# Reading the side chains of a nanobody against an NlpC/P60 domain

The surface covered here is a helix and its neighbouring loops on an NlpC/P60 domain-containing protein from Actinomycetes, and the binder is a 113-residue nanobody. All structures and binding outcomes below come from computation, with nothing measured at the bench.

Target sequence: MKIATVTAPVATLWSRPDAPRPGVDAAALGPCSDARSWVAGLDDTGRMYTGVLTQLLHGEQVLIEEVRDGWARVVATEQPAAKLDPRGYPGWLPLDQLSVRETADGGPPVIDPVAALAAARAWRGTPYVWGGLTPYGIDCSGLVHLAYRQLGVTMPRDADDQRAATADVPLGGERPGDLYFFGPGDGTVAHVGFVTAPPHPDGTRHMLHACGDAHLVIEEPLRPHRVATLIGAGRVTR

Starting nanobody: QVQLQESGGGLVQPGGSLRLSCAASGTIFEDLVLGWYRQAPGKERELVASININGVTYYAESVEGRFTISRDNVKNTLYLQMNSLKPEDTAMYYCRDFLYGSWGQGTQVTVSS

Numbering runs sequentially along each chain, with no antibody scheme. Substitutions are always in the nanobody, and each round modifies the current lead, meaning the best design so far.

## CDR2 on the helix and loops

Round 1 tries S50E, which ranks far below the starting design for predicted binding. Binder S50 rests against target A122, whereas the glutamate variant finds no reliable binding pose. A long, charged side chain probably fits poorly against an alanine, which offers nothing to compensate the charge.

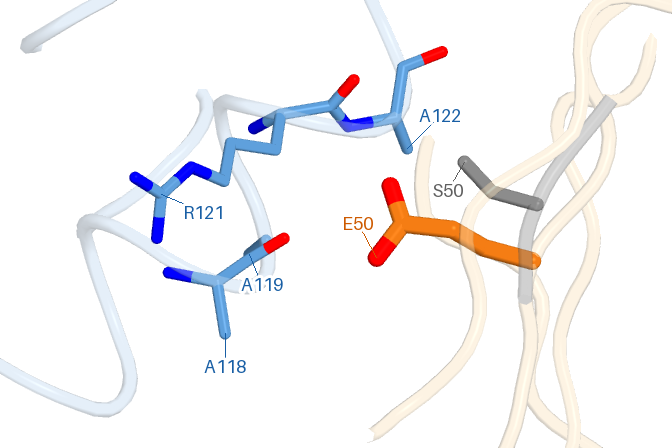
S50E near target A118, A119, R121 and A122, with the old side chain gray, the new one orange and target residues blue. The close-ups each come from a single predicted structure, whose polar contacts are dashed; the description keeps to bonds found in a majority of the models.

With I53Y introduced in round 2, predicted affinity falls sharply. Binder I53 lies against target P135 and Y136, and the tyrosine variant cannot be placed with confidence. The ring may be awkwardly large for this spot. The starting design remains the lead.

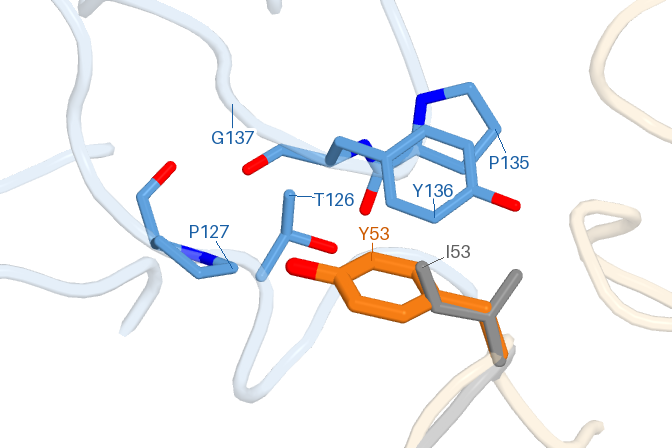
I53Y laid onto the earlier design's pose, near target T126, P127, P135 and Y136.

## CDR3 around target Q150

With R96K in place in round 3, the target is predicted to be engaged better than by the current lead. Binder R96 hydrogen bonds to target Q150, including its backbone, while the lysine only grazes that residue. Lysine keeps the positive charge with a smaller end group, but the contacts do not explain the gain. K96 is carried forward.

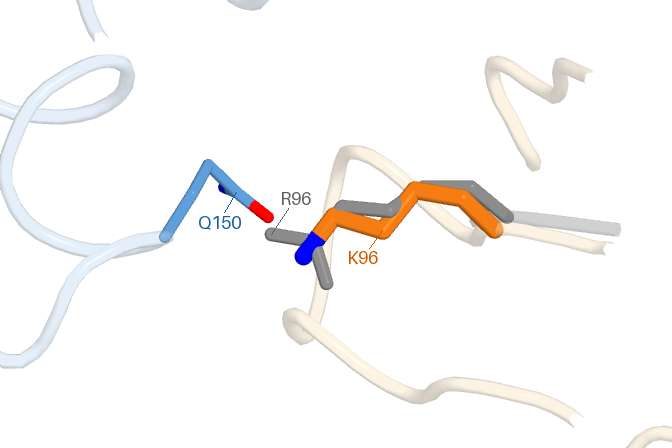
R96K beside target Q150.

Should the binder carry L99F/G101Y, as in round 4, its affinity is expected to drop steeply. Binder L99 nestles against target L57, W123 and P135; phenylalanine keeps L57 and P135 but trades W123 for T134. Where binder G101 hardly reaches target Q150, tyrosine packs against R149 and Q150 and hydrogen bonds to R149.

Nearby, binder F98 gains contact with target Q150, and binder Y100 loses target L57. The added bulk may shift CDR3 out of a better fit, though neither substitution can be blamed individually. Both are discarded.

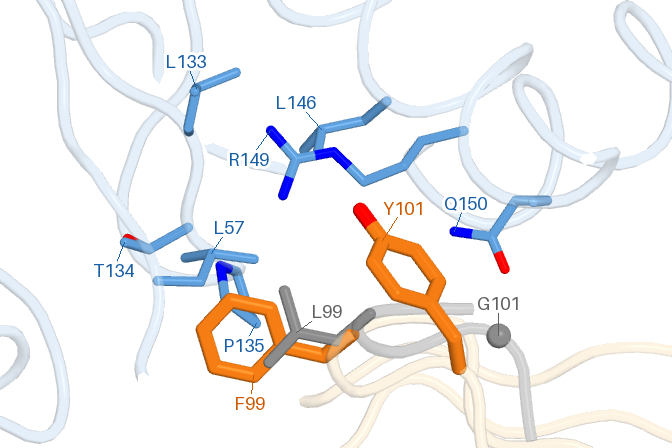
L99F/G101Y among target L57, T134, P135, R149 and Q150.

As a result of F98S in round 5, a great deal of predicted affinity is lost. Binder F98 covers target A119 and A122, while S98 instead makes backbone hydrogen bonds to target W123 and Q150. Alanines leave a low, nonpolar surface that suits a broad ring, and the hydrogen bonds apparently cannot replace that coverage. F98 stays.

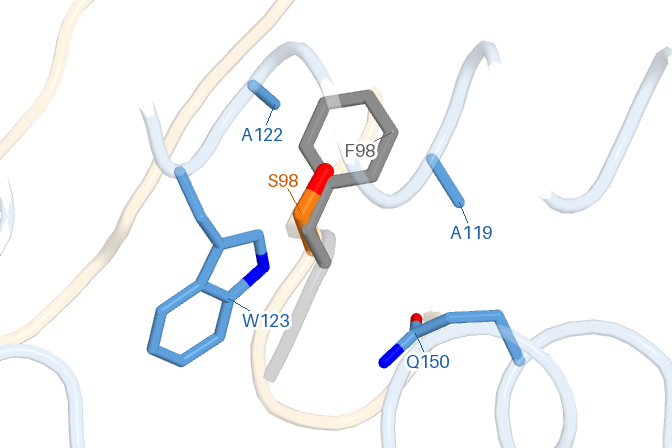
F98S with target A119, A122, W123 and Q150.

## Along the target helix and its end

Benchmarked against the current lead, the N52Y variant of round 6 ranks far lower for predicted binding. Binder N52 hydrogen bonds to the backbone of target R124, and with tyrosine no dependable pose emerges. A short amide can approach a backbone closely, whereas tyrosine holds its polar group at the far end of a ring and probably crowds the site. N52 is kept.

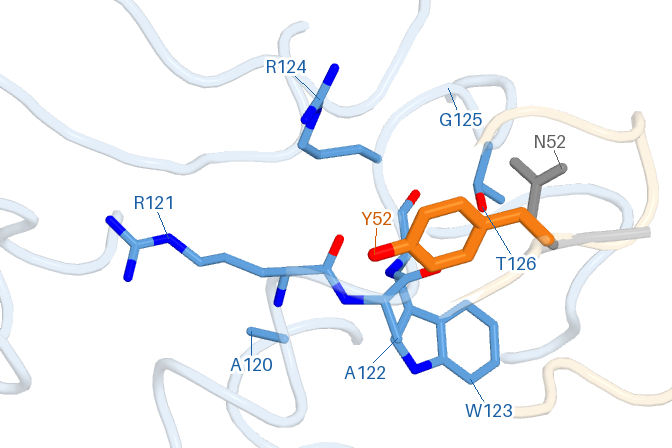
N52Y laid onto the earlier design's pose, near target A122, W123, R124 and G125.

With F98S/L99R introduced in round 7, predicted affinity plunges. The pair removes the binder side chains that cover target A119, A122, L57, W123 and P135, and no convincing pose remains. A charge seems ill suited to that nonpolar patch, but F98S is already very costly alone, so the arginine's share is unknown. The lead is unchanged.

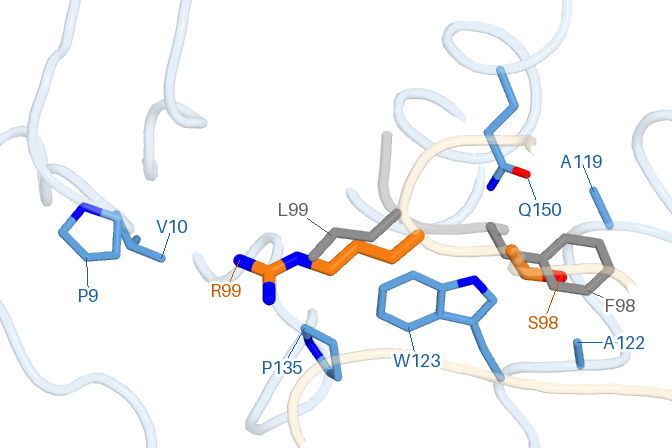
F98S/L99R near target A119, A122, W123, P135 and Q150.

With Y58F in place in round 8, the target is predicted to be engaged about as well as by the current lead. Binder Y58 leans on target R121, and phenylalanine leans on both R121 and R124. The hydroxyl appears dispensable, and the extra contact brings no clear benefit. The lead keeps Y58.

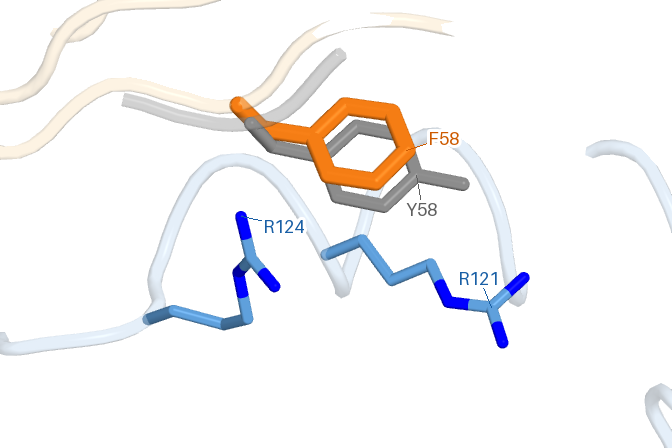
Y58F beside target R121 and R124.

## The CDR2 tip at target P127, P135 and Y136

Should the binder carry N54F, the substitution in round 9, its affinity is expected to rise. Binder N54 only brushes target P127, while phenylalanine packs against P127 and Y136. Proline and tyrosine rings are good partners for an aromatic side chain, so better nonpolar packing is the likely cause. A like-charge approach between binder E44 and target D112 also disappears, which may help. F54 joins K96 in the lead.

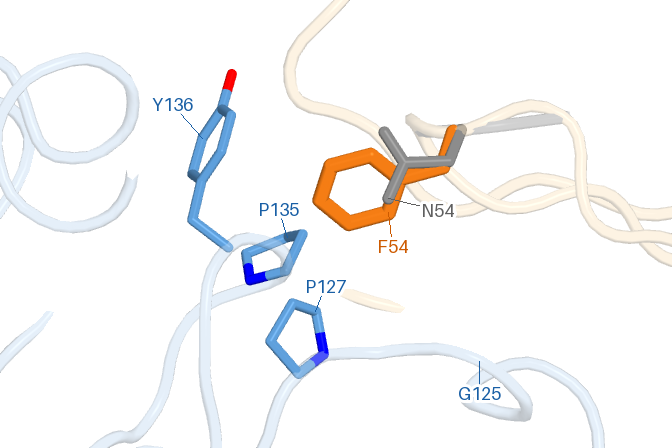
N54F with target G125, P127, P135 and Y136.

As a result of I53Y, retried on this new lead in round 10, predicted affinity is lost. Binder I53 touches target P135 and Y136. Tyrosine keeps Y136 and reaches target R36, packing and hydrogen bonding there, but leaves P135. Binder F54 also picks up target T126.

The setback is milder than in round 2, yet tyrosine loses in both backgrounds. A compact side chain that stays on P135 seems preferable, and I53Y is dropped.

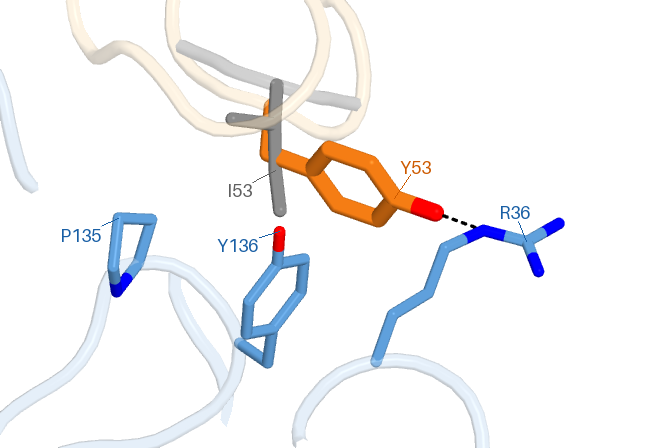
I53Y with target R36, P135 and Y136.

Benchmarked against the current lead, round 11's I53T/Y58M variant ranks higher for predicted binding. Binder T53 preserves isoleucine's packing on target P135 and Y136 and adds a hydrogen bond to the P135 backbone. Binder M58 gives up tyrosine's contact with target R121 and merely skims R124, while the backbone of binder E30 gains a hydrogen bond to target Y136.

Threonine is branched like isoleucine but smaller, and it carries a hydroxyl, so it plausibly suits a nonpolar spot with a backbone partner nearby. The substitutions are not tested separately, however, so neither can claim the gain. Both are carried forward.

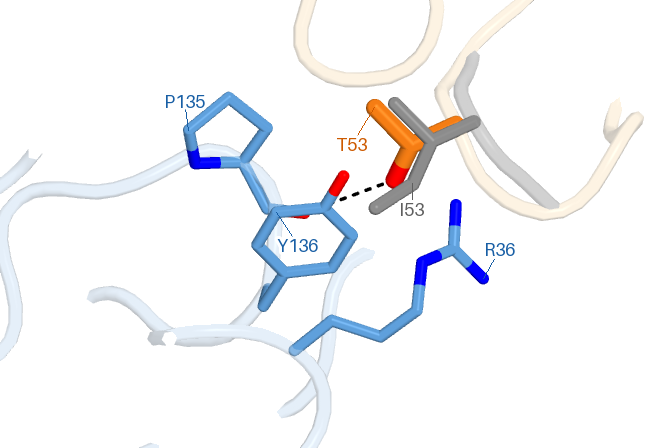
I53T with target R36, P135 and Y136.

With F54N introduced in round 12, predicted affinity falls. Restoring the asparagine swaps the ring's packing on target P127 and Y136 for glancing contact with G125 and P127. This mirrors round 9 and supports the value of the ring in a second background. F54 stays.

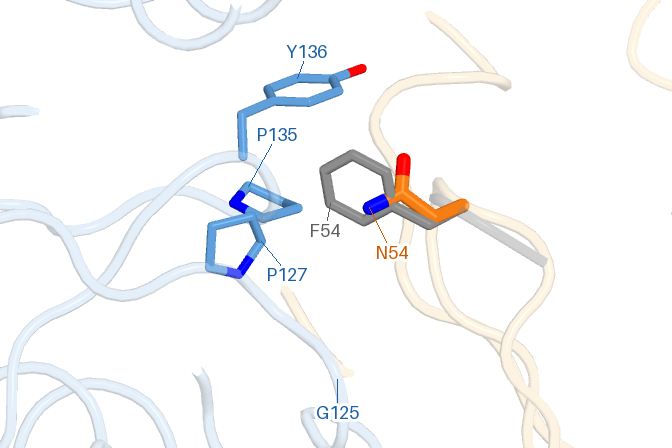
F54N with target G125, P127, P135 and Y136.

## CDR1 and the other contacts around target Y136

With D31P in place in round 13, the target is predicted to be engaged roughly as well as by the current lead. Binder D31 both packs against and hydrogen bonds to target Y136, and proline keeps only the packing. Binder E30 trades its backbone hydrogen bond to Y136 for another hydrogen bond and packing there, and forms a salt bridge with target R36.

Meanwhile, binder T53 loses its hydrogen bond to target P135, and binder Y100 leaves target L57. Gains and losses may cancel, with the neighbouring glutamate taking over the aspartate's polar role. The lead retains D31.

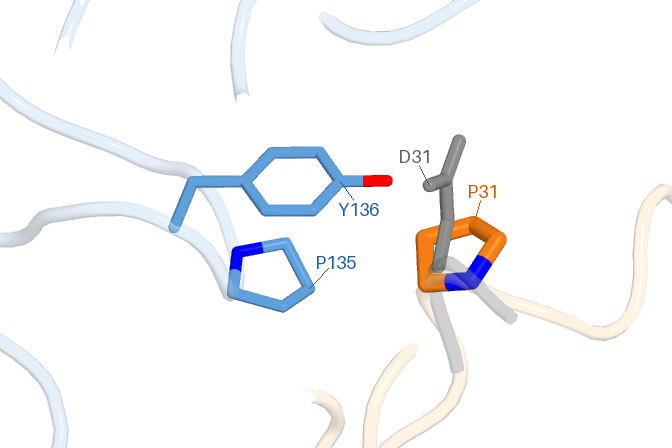
D31P beside target P135 and Y136.

Should the binder carry D31L/Y100I, as in round 14, its affinity is expected to fall. Binder L31 packs against target Y136 without the aspartate's hydrogen bond. Binder I100 gives up tyrosine's contact with target L57 and scarcely reaches Q150, and the bond from binder T53 to target P135 goes too.

Round 13 tolerates similar losses, but here binder E30 gains nothing to offset them. That may explain the difference, although the two substitutions cannot be separated. Neither is kept.

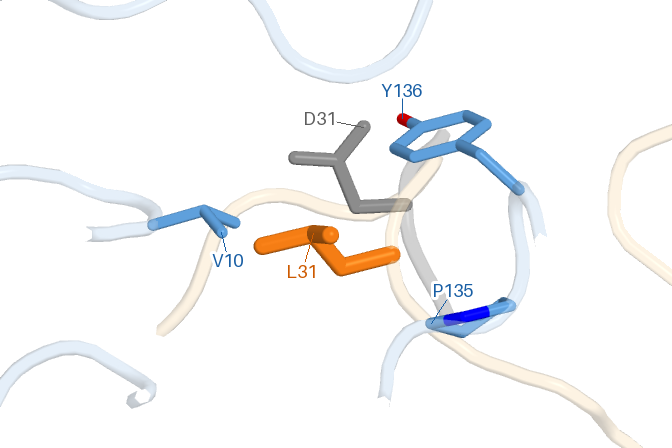
D31L near target V10, P135 and Y136.

As a result of F54E/G101E in round 15, predicted affinity is heavily reduced. Binder F54 no longer offers a ring to target P127 and Y136, binder G101 becomes a charged residue near target Q150, and the complex cannot be modelled confidently. Losing the ring probably contributes, given round 12, but either glutamate could add to the damage. Both are discarded.

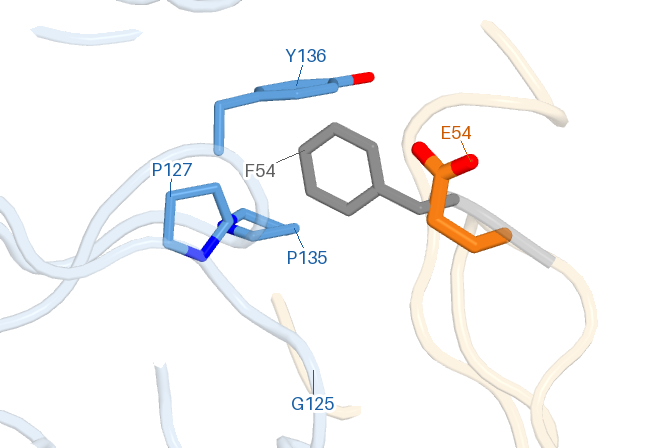
F54E near target G125, P127, P135 and Y136.

## The complete interface

The best design overall is the round 11 lead, I53T/N54F/Y58M/R96K. It ranks far above the start for predicted binding, with a confidently modelled interface.

Final nanobody: QVQLQESGGGLVQPGGSLRLSCAASGTIFEDLVLGWYRQAPGKERELVASINTFGVTMYAESVEGRFTISRDNVKNTLYLQMNSLKPEDTAMYYCKDFLYGSWGQGTQVTVSS

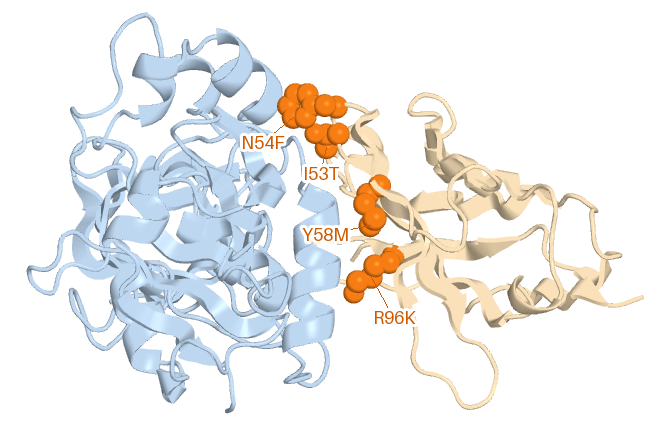
The whole final complex, with the target pale blue, the binder pale orange and side chains that differ from the start as orange spheres.

## What this target wants from a binder

The predictions favor nonpolar coverage of the target helix and the patch beside it. Binder F98 supplies a ring over target A119 and A122, and binder L99 fits against target L57, W123 and P135. Binder V33 and L47 extend that coverage, though neither is varied here.

In CDR2, the models prefer small residues close to the target: S50 against target A122, N52 at the target R124 backbone, and a compact, branched residue at 53 on target P135. Binder position 54 is where an added aromatic ring pays, against target P127 and Y136. In CDR3, lysine is favored over arginine at 96, and in the final model it hydrogen bonds to target Q150. Binder positions 31 and 58 look more flexible.

The predictions argue against glutamate at binder position 50, tyrosine at 52 or 53, and shrinking either F54 or F98 to a small polar residue. Changes at 99 to 101 also fare poorly, but they appear only in pairs, so the evidence there is less specific.